Client: My target is a DUF6960 family protein from Eubacteriales. The site mixes exposed nonpolar side chains with amides, backbone groups and charges. How does a binder cover the greasy parts without stranding the polar ones?

The target is: MSYINTWGVYQAFQGIDDDMIDIDDRMNFFGMIPNGKIFECVNAGENLTLRYGDKEFRVNPQLYKVVNEPKYKIGDKVNIISKSKIVKITDINWHIKENTPFYFVQEDGKKSTRRYYESELEKLDEL

My starting minibinder, 78 residues long, is: QPDTPEDRRRRADLAGFLTDVMKDARDQVEAQGGYSRADIRAIVRQVVRLADEIAREGVPIDRAALEEFSDQLIEQYQ

Here is the predicted structure of the unmutated complex.
Amino acid sequence: MSYINTWGVYQAFQGIDDDMIDIDDRMNFFGMIPNGKIFECVNAGENLTLRYGDKEFRVNPQLYKVVNEPKYKIGDKVNIISKSKIVKITDINWHIKENTPFYFVQEDGKKSTRRYYESELEKLDEL
Amino acid sequence: QPDTPEDRRRRADLAGFLTDVMKDARDQVEAQGGYSRADIRAIVRQVVRLADEIAREGVPIDRAALEEFSDQLIEQYQ
């Protein structure tokens, strides 16, 4: 069973799961508020290497749950269909009840507080 | 234990890191609106534990601010 090239959430929500996170990554992992975020698994061995944007964390596979690959990735420039506005993806979360990714974006140099679903966004054409 | 300029810089960086984490957690809970009460409590516990680890590095922690952070998130999003 290999998790490499999968996308998932890390289920360290209840109690102390500190020993599940590599000691050198532990402070940064919990400091980035991993709850609900969708990570890319980019390496798999005894521990997984999870990537979120430009950050990587080594974690025990026990708490990693595979979800569907998000259509958009952190750093992607996309169009908000309803606004006809080009924005940059900054965060990707998993919606447990809807079983779908949702996104936060940077608008006018500032992170937006509004979540966007995949149906509200479209990839830019390369014209 | 030695108190070099590098140790003082590291402790200042940790204090700033904690401040940023508390702000980011607040912003994330407010913006997402999809967290359960249990999820919010888990986030608060994670931040409080992080603050305790930073305190063990010799960083003075504003406990009143940390308690206010916890109360705000738990009360506001229950």

Consultant: We can examine that mutation by mutation. Every structure and outcome here is computed from a prediction of the interface, and none is measured.

Client: The first step is Asp24Arg in helix 1, where the aspartate has no steady target contact.

Consultant: It is expected to hurt badly. The arginine hydrogen-bonds to the backbone of target Gly31 and meets Met32, but the binder shifts, losing packing against target Asn35 and Met27. The new contacts probably cost more than they return.

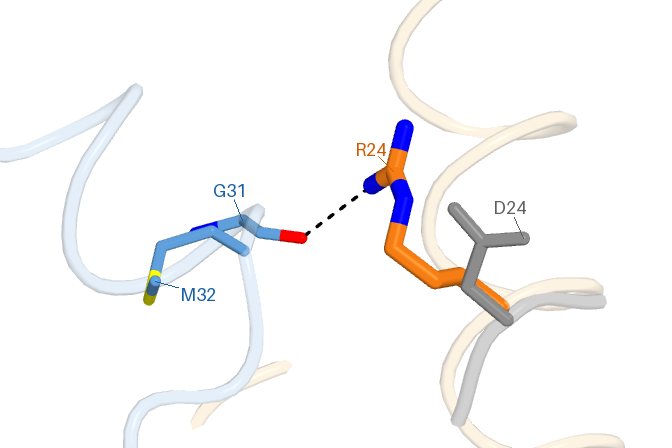
Asp24Arg by target Gly31 and Met32, with the old side chain gray, the new one orange and target residues blue. Throughout, dashed lines are the polar contacts of just the one model drawn; the discussion ignores those that don't recur across predictions.

Client: What about Phe17Met + Ala25Ile + Gln28Glu? The phenylalanine rests on target Met27 and the other two on Ile33, with the glutamine also hydrogen-bonding to target Lys37 and the Ile33 backbone.

Consultant: Together they are predicted to destabilize the complex severely, leaving no reliable pose. Crowding at target Ile33 could contribute, but no single mutation can be blamed.

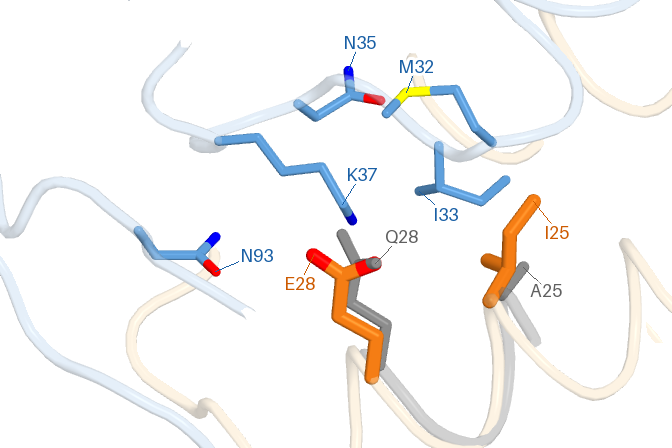
Gln28Glu and Ala25Ile overlaid on the earlier pose, near target Ile33 and Lys37.

Client: And Tyr35Phe? This loop tyrosine lies against target Asn35 and hydrogen-bonds to its backbone.

Consultant: This is expected to help, and it becomes the current lead. The ring keeps its packing without the hydroxyl. Binder Gln28 trades its hydrogen bonds with target Ile33 and Lys37 for one with Asn93, while binder Ala31 and Gln32 gain bonds to target Arg115 and Gly36. Removing the hydroxyl may let these neighbours settle better.

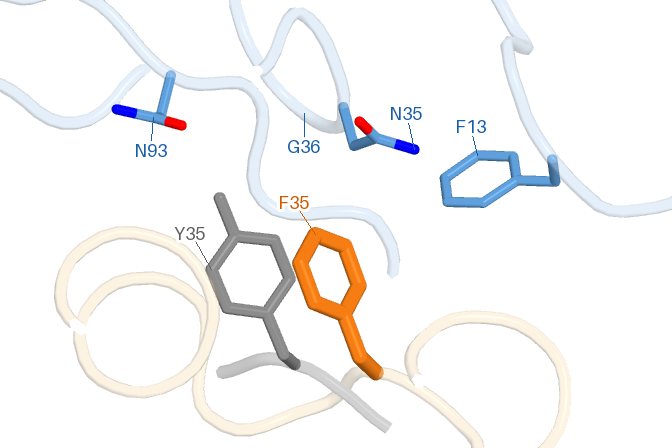
Tyr35Phe beside target Phe13, Asn35, Gly36 and Asn93.

Client: With Phe35 kept, what does Gly33Asp do? The loop glycine only grazes target Arg115.

Consultant: Little change is predicted, so it is set aside. The aspartate forms a salt bridge with target Arg115 and a hydrogen bond with His95. However, binder Gln32 loses its bonds to target Gly36 and Asn93, which may cancel the gain.

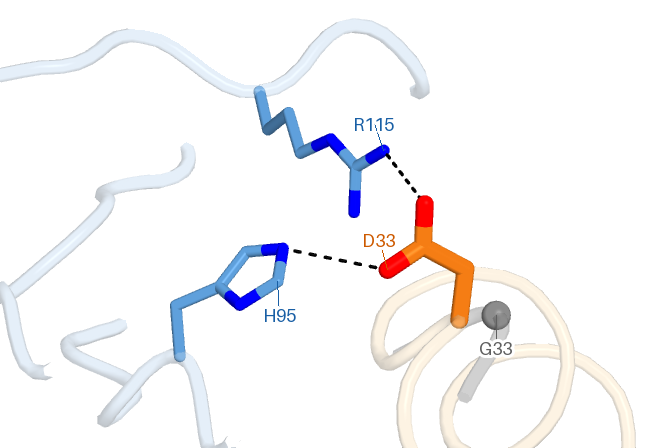
Gly33Asp with target His95 and Arg115.

Client: How about Gln28Leu? The glutamine now touches target Ile33 and hydrogen-bonds to Asn93 and the Asn35 backbone.

Consultant: Strong destabilization is predicted, and the binder has no dependable placement. Leucine is similar in size but cannot make those bonds, so the amide probably matters here.

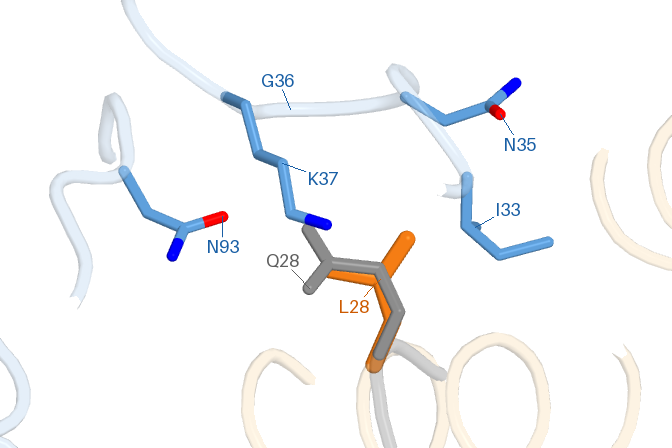
Gln28Leu overlaid on the earlier pose, among target Ile33, Asn35 and Asn93.

Client: And Phe17Glu, replacing the ring on target Met27?

Consultant: That is expected to hurt greatly, with no convincing pose. A carboxylate is costly to strip of water and is likely a poor partner for methionine.

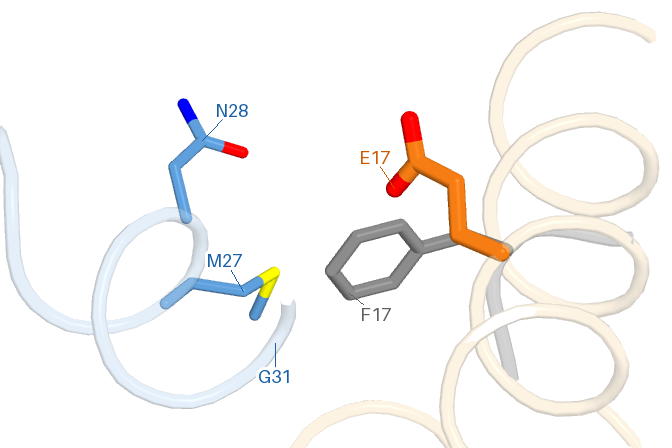
Phe17Glu overlaid on the earlier pose, near target Met27, Asn28 and Gly31.

Client: Next is Ala25Gly + Gln32Trp + Arg45Lys. The alanine sits on target Ile33, and the arginine brushes Gln14. The glutamine touches target Phe102 and bonds to Asn93 and the Gly36 and Trp94 backbones.

Consultant: The complex is predicted to be far less stable, its arrangement uncertain. Glycine may loosen helix 1, and tryptophan may disrupt the loop's hydrogen bonds, but their effects cannot be separated.

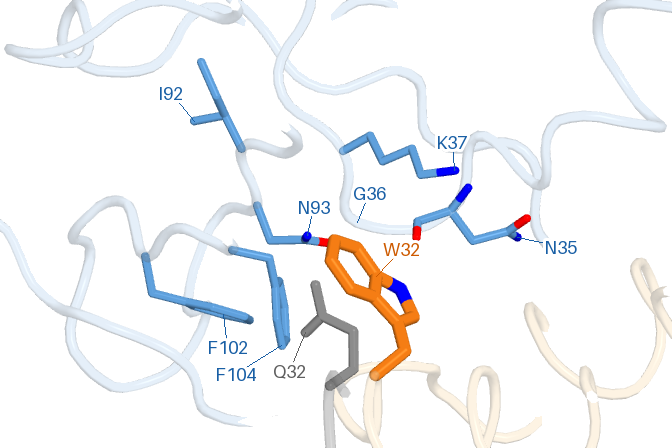
Gln32Trp overlaid on the earlier pose, beside target Gly36, Asn93 and Phe102.

Client: What of Ala42Ser in helix 2, where the alanine leans on target Phe13?

Consultant: Small as it is, this mutation is expected to hurt a great deal. The serine only skims target Ala12 and Asn35, and binder Gln28 loses its bonds to target Asn35 and Asn93, turning to Lys37. A hydroxyl seems ill suited beside the aromatic ring.

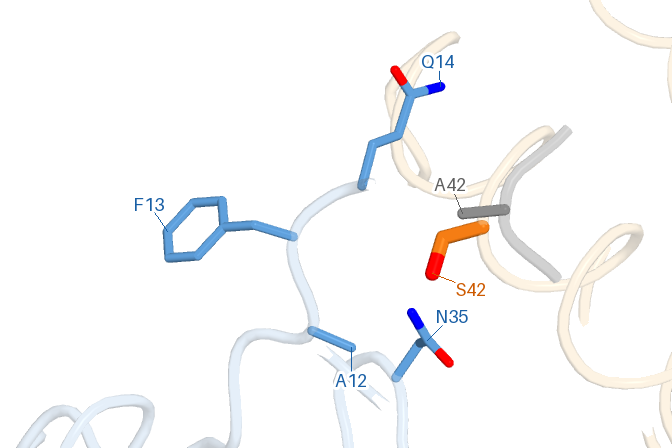
Ala42Ser near target Ala12, Phe13 and Asn35.

Client: Then Phe17Trp + Gly33Asp + Tyr77His? The phenylalanine contacts target Met27, the glycine just reaches Arg115, and the helix 3 tyrosine has no steady partner.

Consultant: This set is predicted to stabilize the complex, and all three mutations join the current lead. The tryptophan spans target Met27 and Gly31, the aspartate engages His95 and Arg115, and the histidine stays off the interface. Binder Gln32 moves from target Gly36 and Asn93 to Ile96. Since Gly33Asp alone is neutral, the larger ring is a plausible contributor, though no step isolates it.

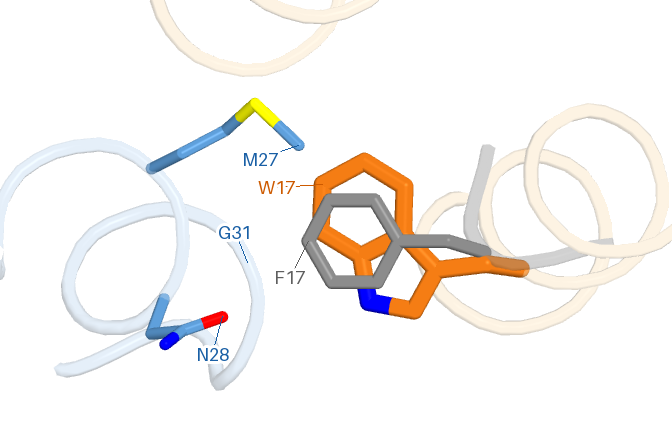
Phe17Trp with target Met27, Asn28 and Gly31.

Client: From there, consider Leu14Phe + Gln46Ala + Leu50Thr. Binder Leu14 has no steady contact, Gln46 touches target Phe30 and bonds to Asn35, and binder Leu50 covers target Met27 and Phe30.

Consultant: They are expected to hurt severely, and no trustworthy pose emerges. Shortening both helix 2 side chains probably uncovers target Phe30 and sacrifices the hydrogen bond.

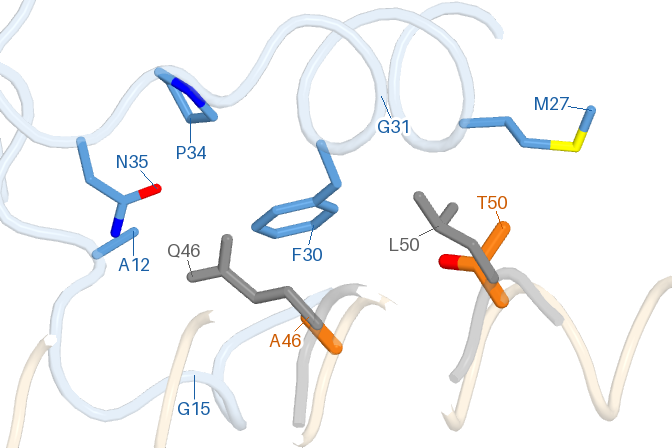
Leu50Thr and Gln46Ala overlaid on the earlier pose, near target Met27, Phe30 and Asn35.

Client: What about Asp27Gln, at a helix 1 position lacking a steady contact?

Consultant: Predicted stability stays about level, so the current lead stands. The glutamine reaches target Phe104 and bonds to the Ser112 backbone. Such edge contacts may barely repay the cost of ordering a flexible side chain.

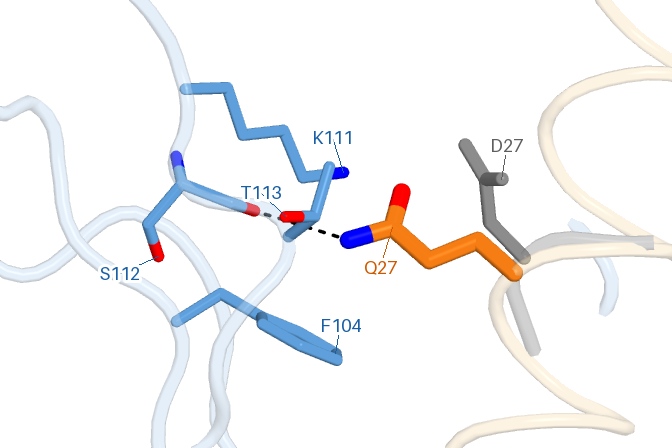
Asp27Gln beside target Phe104 and Ser112.

Client: And Ala42Lys? That alanine now lightly touches target Phe13, Gln14 and Gly15.

Consultant: It is predicted to destabilize the complex, although the lysine lies along target Phe13 and Ile16. As with serine, a polar group may be unwelcome on this patch.

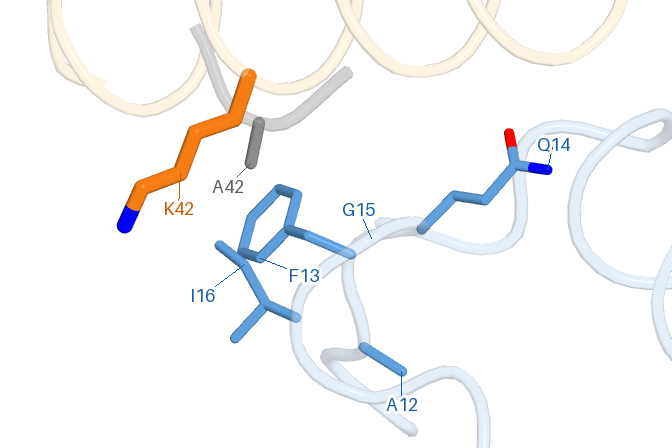
Ala42Lys near target Phe13, Gln14, Gly15 and Ile16.

Client: How does Asp13Glu + Ile54Val + Glu68Arg fare? Only the isoleucine reaches the target, faintly, at Met27.

Consultant: It is expected neither to help nor to hurt, and is not kept. None of the new residues holds a target contact, which probably explains the indifference.

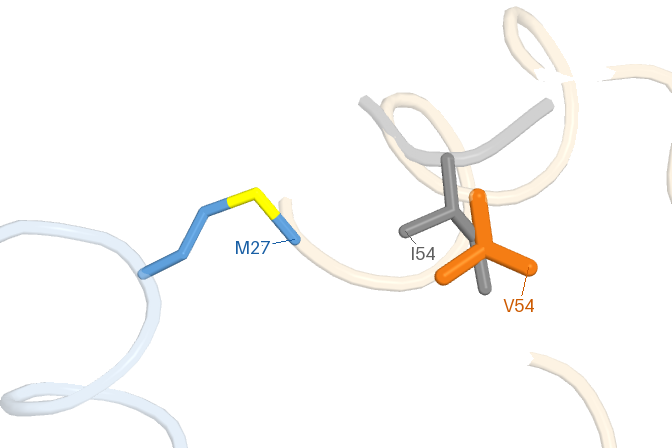
Ile54Val with target Met27.

Client: And Asp24Ile + Ala42Tyr + Arg45Asn? The originals graze target Ile33, the Phe13 to Gly15 stretch, and Gln14, respectively.

Consultant: A large loss of stability is predicted. The binder shifts, and none of the replacements finds a steady partner. Binder Phe35 leaves target Ile96, and binder Gln46 loses its bond to target Asn35. Tyrosine may be too bulky here, though the other mutations could share the blame.

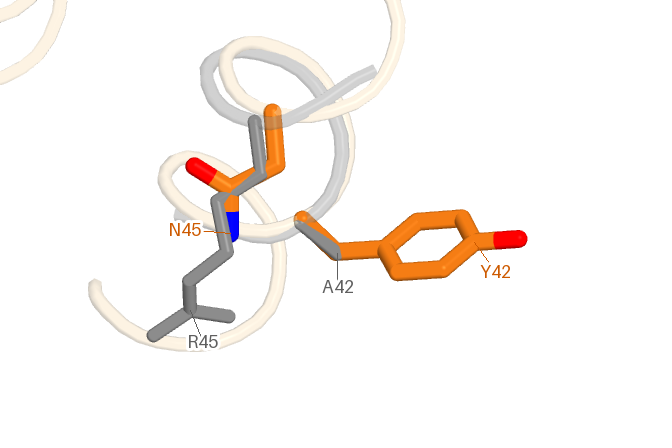
Ala42Tyr and Arg45Asn, with the old binder overlaid on the new pose and no target residue close enough to draw.

Client: What about Arg45Lys + Arg49Met + Leu50Lys? The first arginine brushes target Gln14, the second forms a salt bridge with Asp18, and the leucine covers Met27 and Phe30.

Consultant: This step is expected to hurt heavily, leaving the pose unresolved. Likely reasons are the missing salt bridge and a charge placed on nonpolar surface.

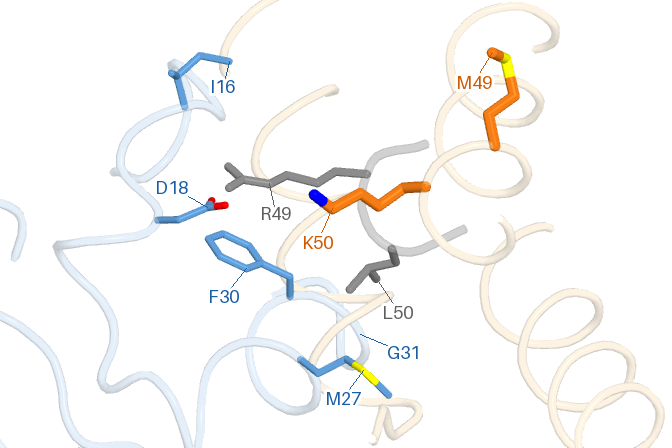
Leu50Lys and Arg49Met overlaid on the earlier pose, near target Asp18, Met27 and Phe30.

Client: And Leu14Phe + Val21Ala + Asp24Val? The leucine has no steady contact, the valine sits on target Gly31, and the aspartate skims Ile33.

Consultant: These are predicted to destabilize the complex. The phenylalanine finds no partner, and although the new valine meets target Ile33, the alanine scarcely reaches Gly31 and Ile33. Glycine offers no side chain, so the binder may need to supply the bulk there.

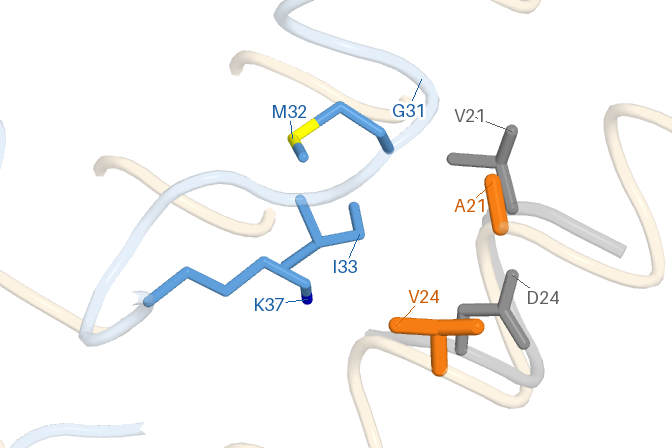
Val21Ala and Asp24Val beside target Gly31 and Ile33.

Client: What of Asp33Tyr + Phe35Trp + Arg49Phe? The aspartate pairs with target His95 and Arg115, the phenylalanine lies on Asn35 and Ile96, and the arginine pairs with Asp18.

Consultant: They are expected to hurt sharply, and no credible pose remains. Removing both salt bridges while adding bulky rings probably spoils the fit.

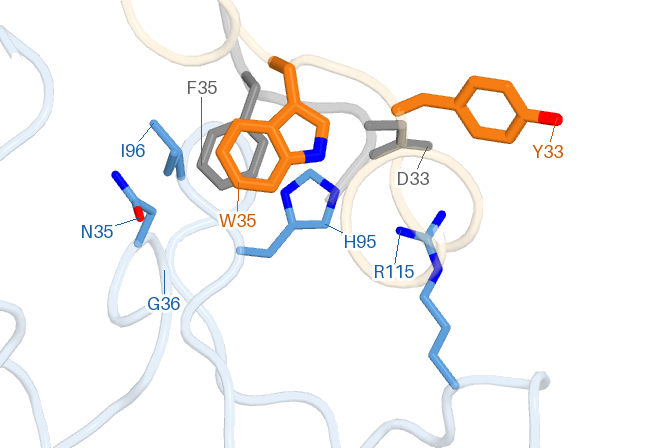
Phe35Trp and Asp33Tyr overlaid on the earlier pose, near target Asn35, His95, Ile96 and Arg115.

Client: So which design comes out best?

Consultant: The one carrying Phe17Trp + Gly33Asp + Tyr35Phe + Tyr77His. Its interface is confidently modelled, and its complex is predicted to be far more stable than the starting one.

Its sequence is: QPDTPEDRRRRADLAGWLTDVMKDARDQVEAQDGFSRADIRAIVRQVVRLADEIAREGVPIDRAALEEFSDQLIEQHQ

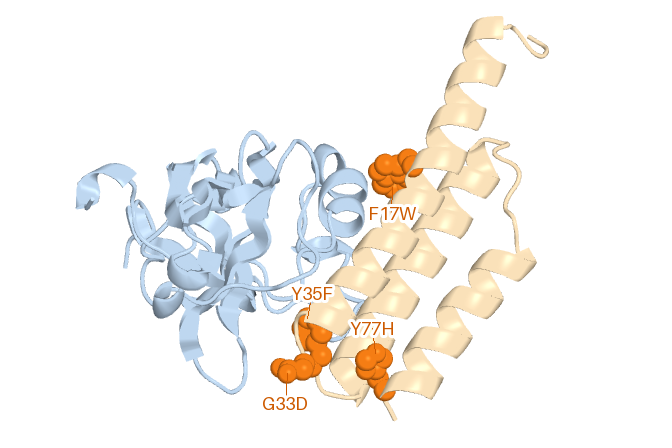
The whole final complex, with the target pale blue, the binder pale orange and side chains that differ from the start as orange spheres.

Client: What does this target want from a binder?

Consultant: The predictions favor nonpolar cover over target Met27, Phe30, Gly31 and Ile33. The binder supplies it with an aromatic ring at 17, valine at 21, alanine at 25 and leucine at 50. Alongside, they favor amides at binder positions 28, 32 and 46 to hydrogen-bond with target Asn35, Asn93 and nearby backbone, and phenylalanine over tyrosine at binder position 35. Binder Asp33 and Arg49 complement target Arg115 and Asp18, though the aspartate alone brings no predicted gain.

Single mutations support the preferences at binder positions 17, 28, 35 and 42, while the rest lean on contacts and combined steps. The predictions favor keeping position 42 small and nonpolar, and avoiding arginine at 24, leucine at 28 and charges in place of the nonpolar cover on target Met27.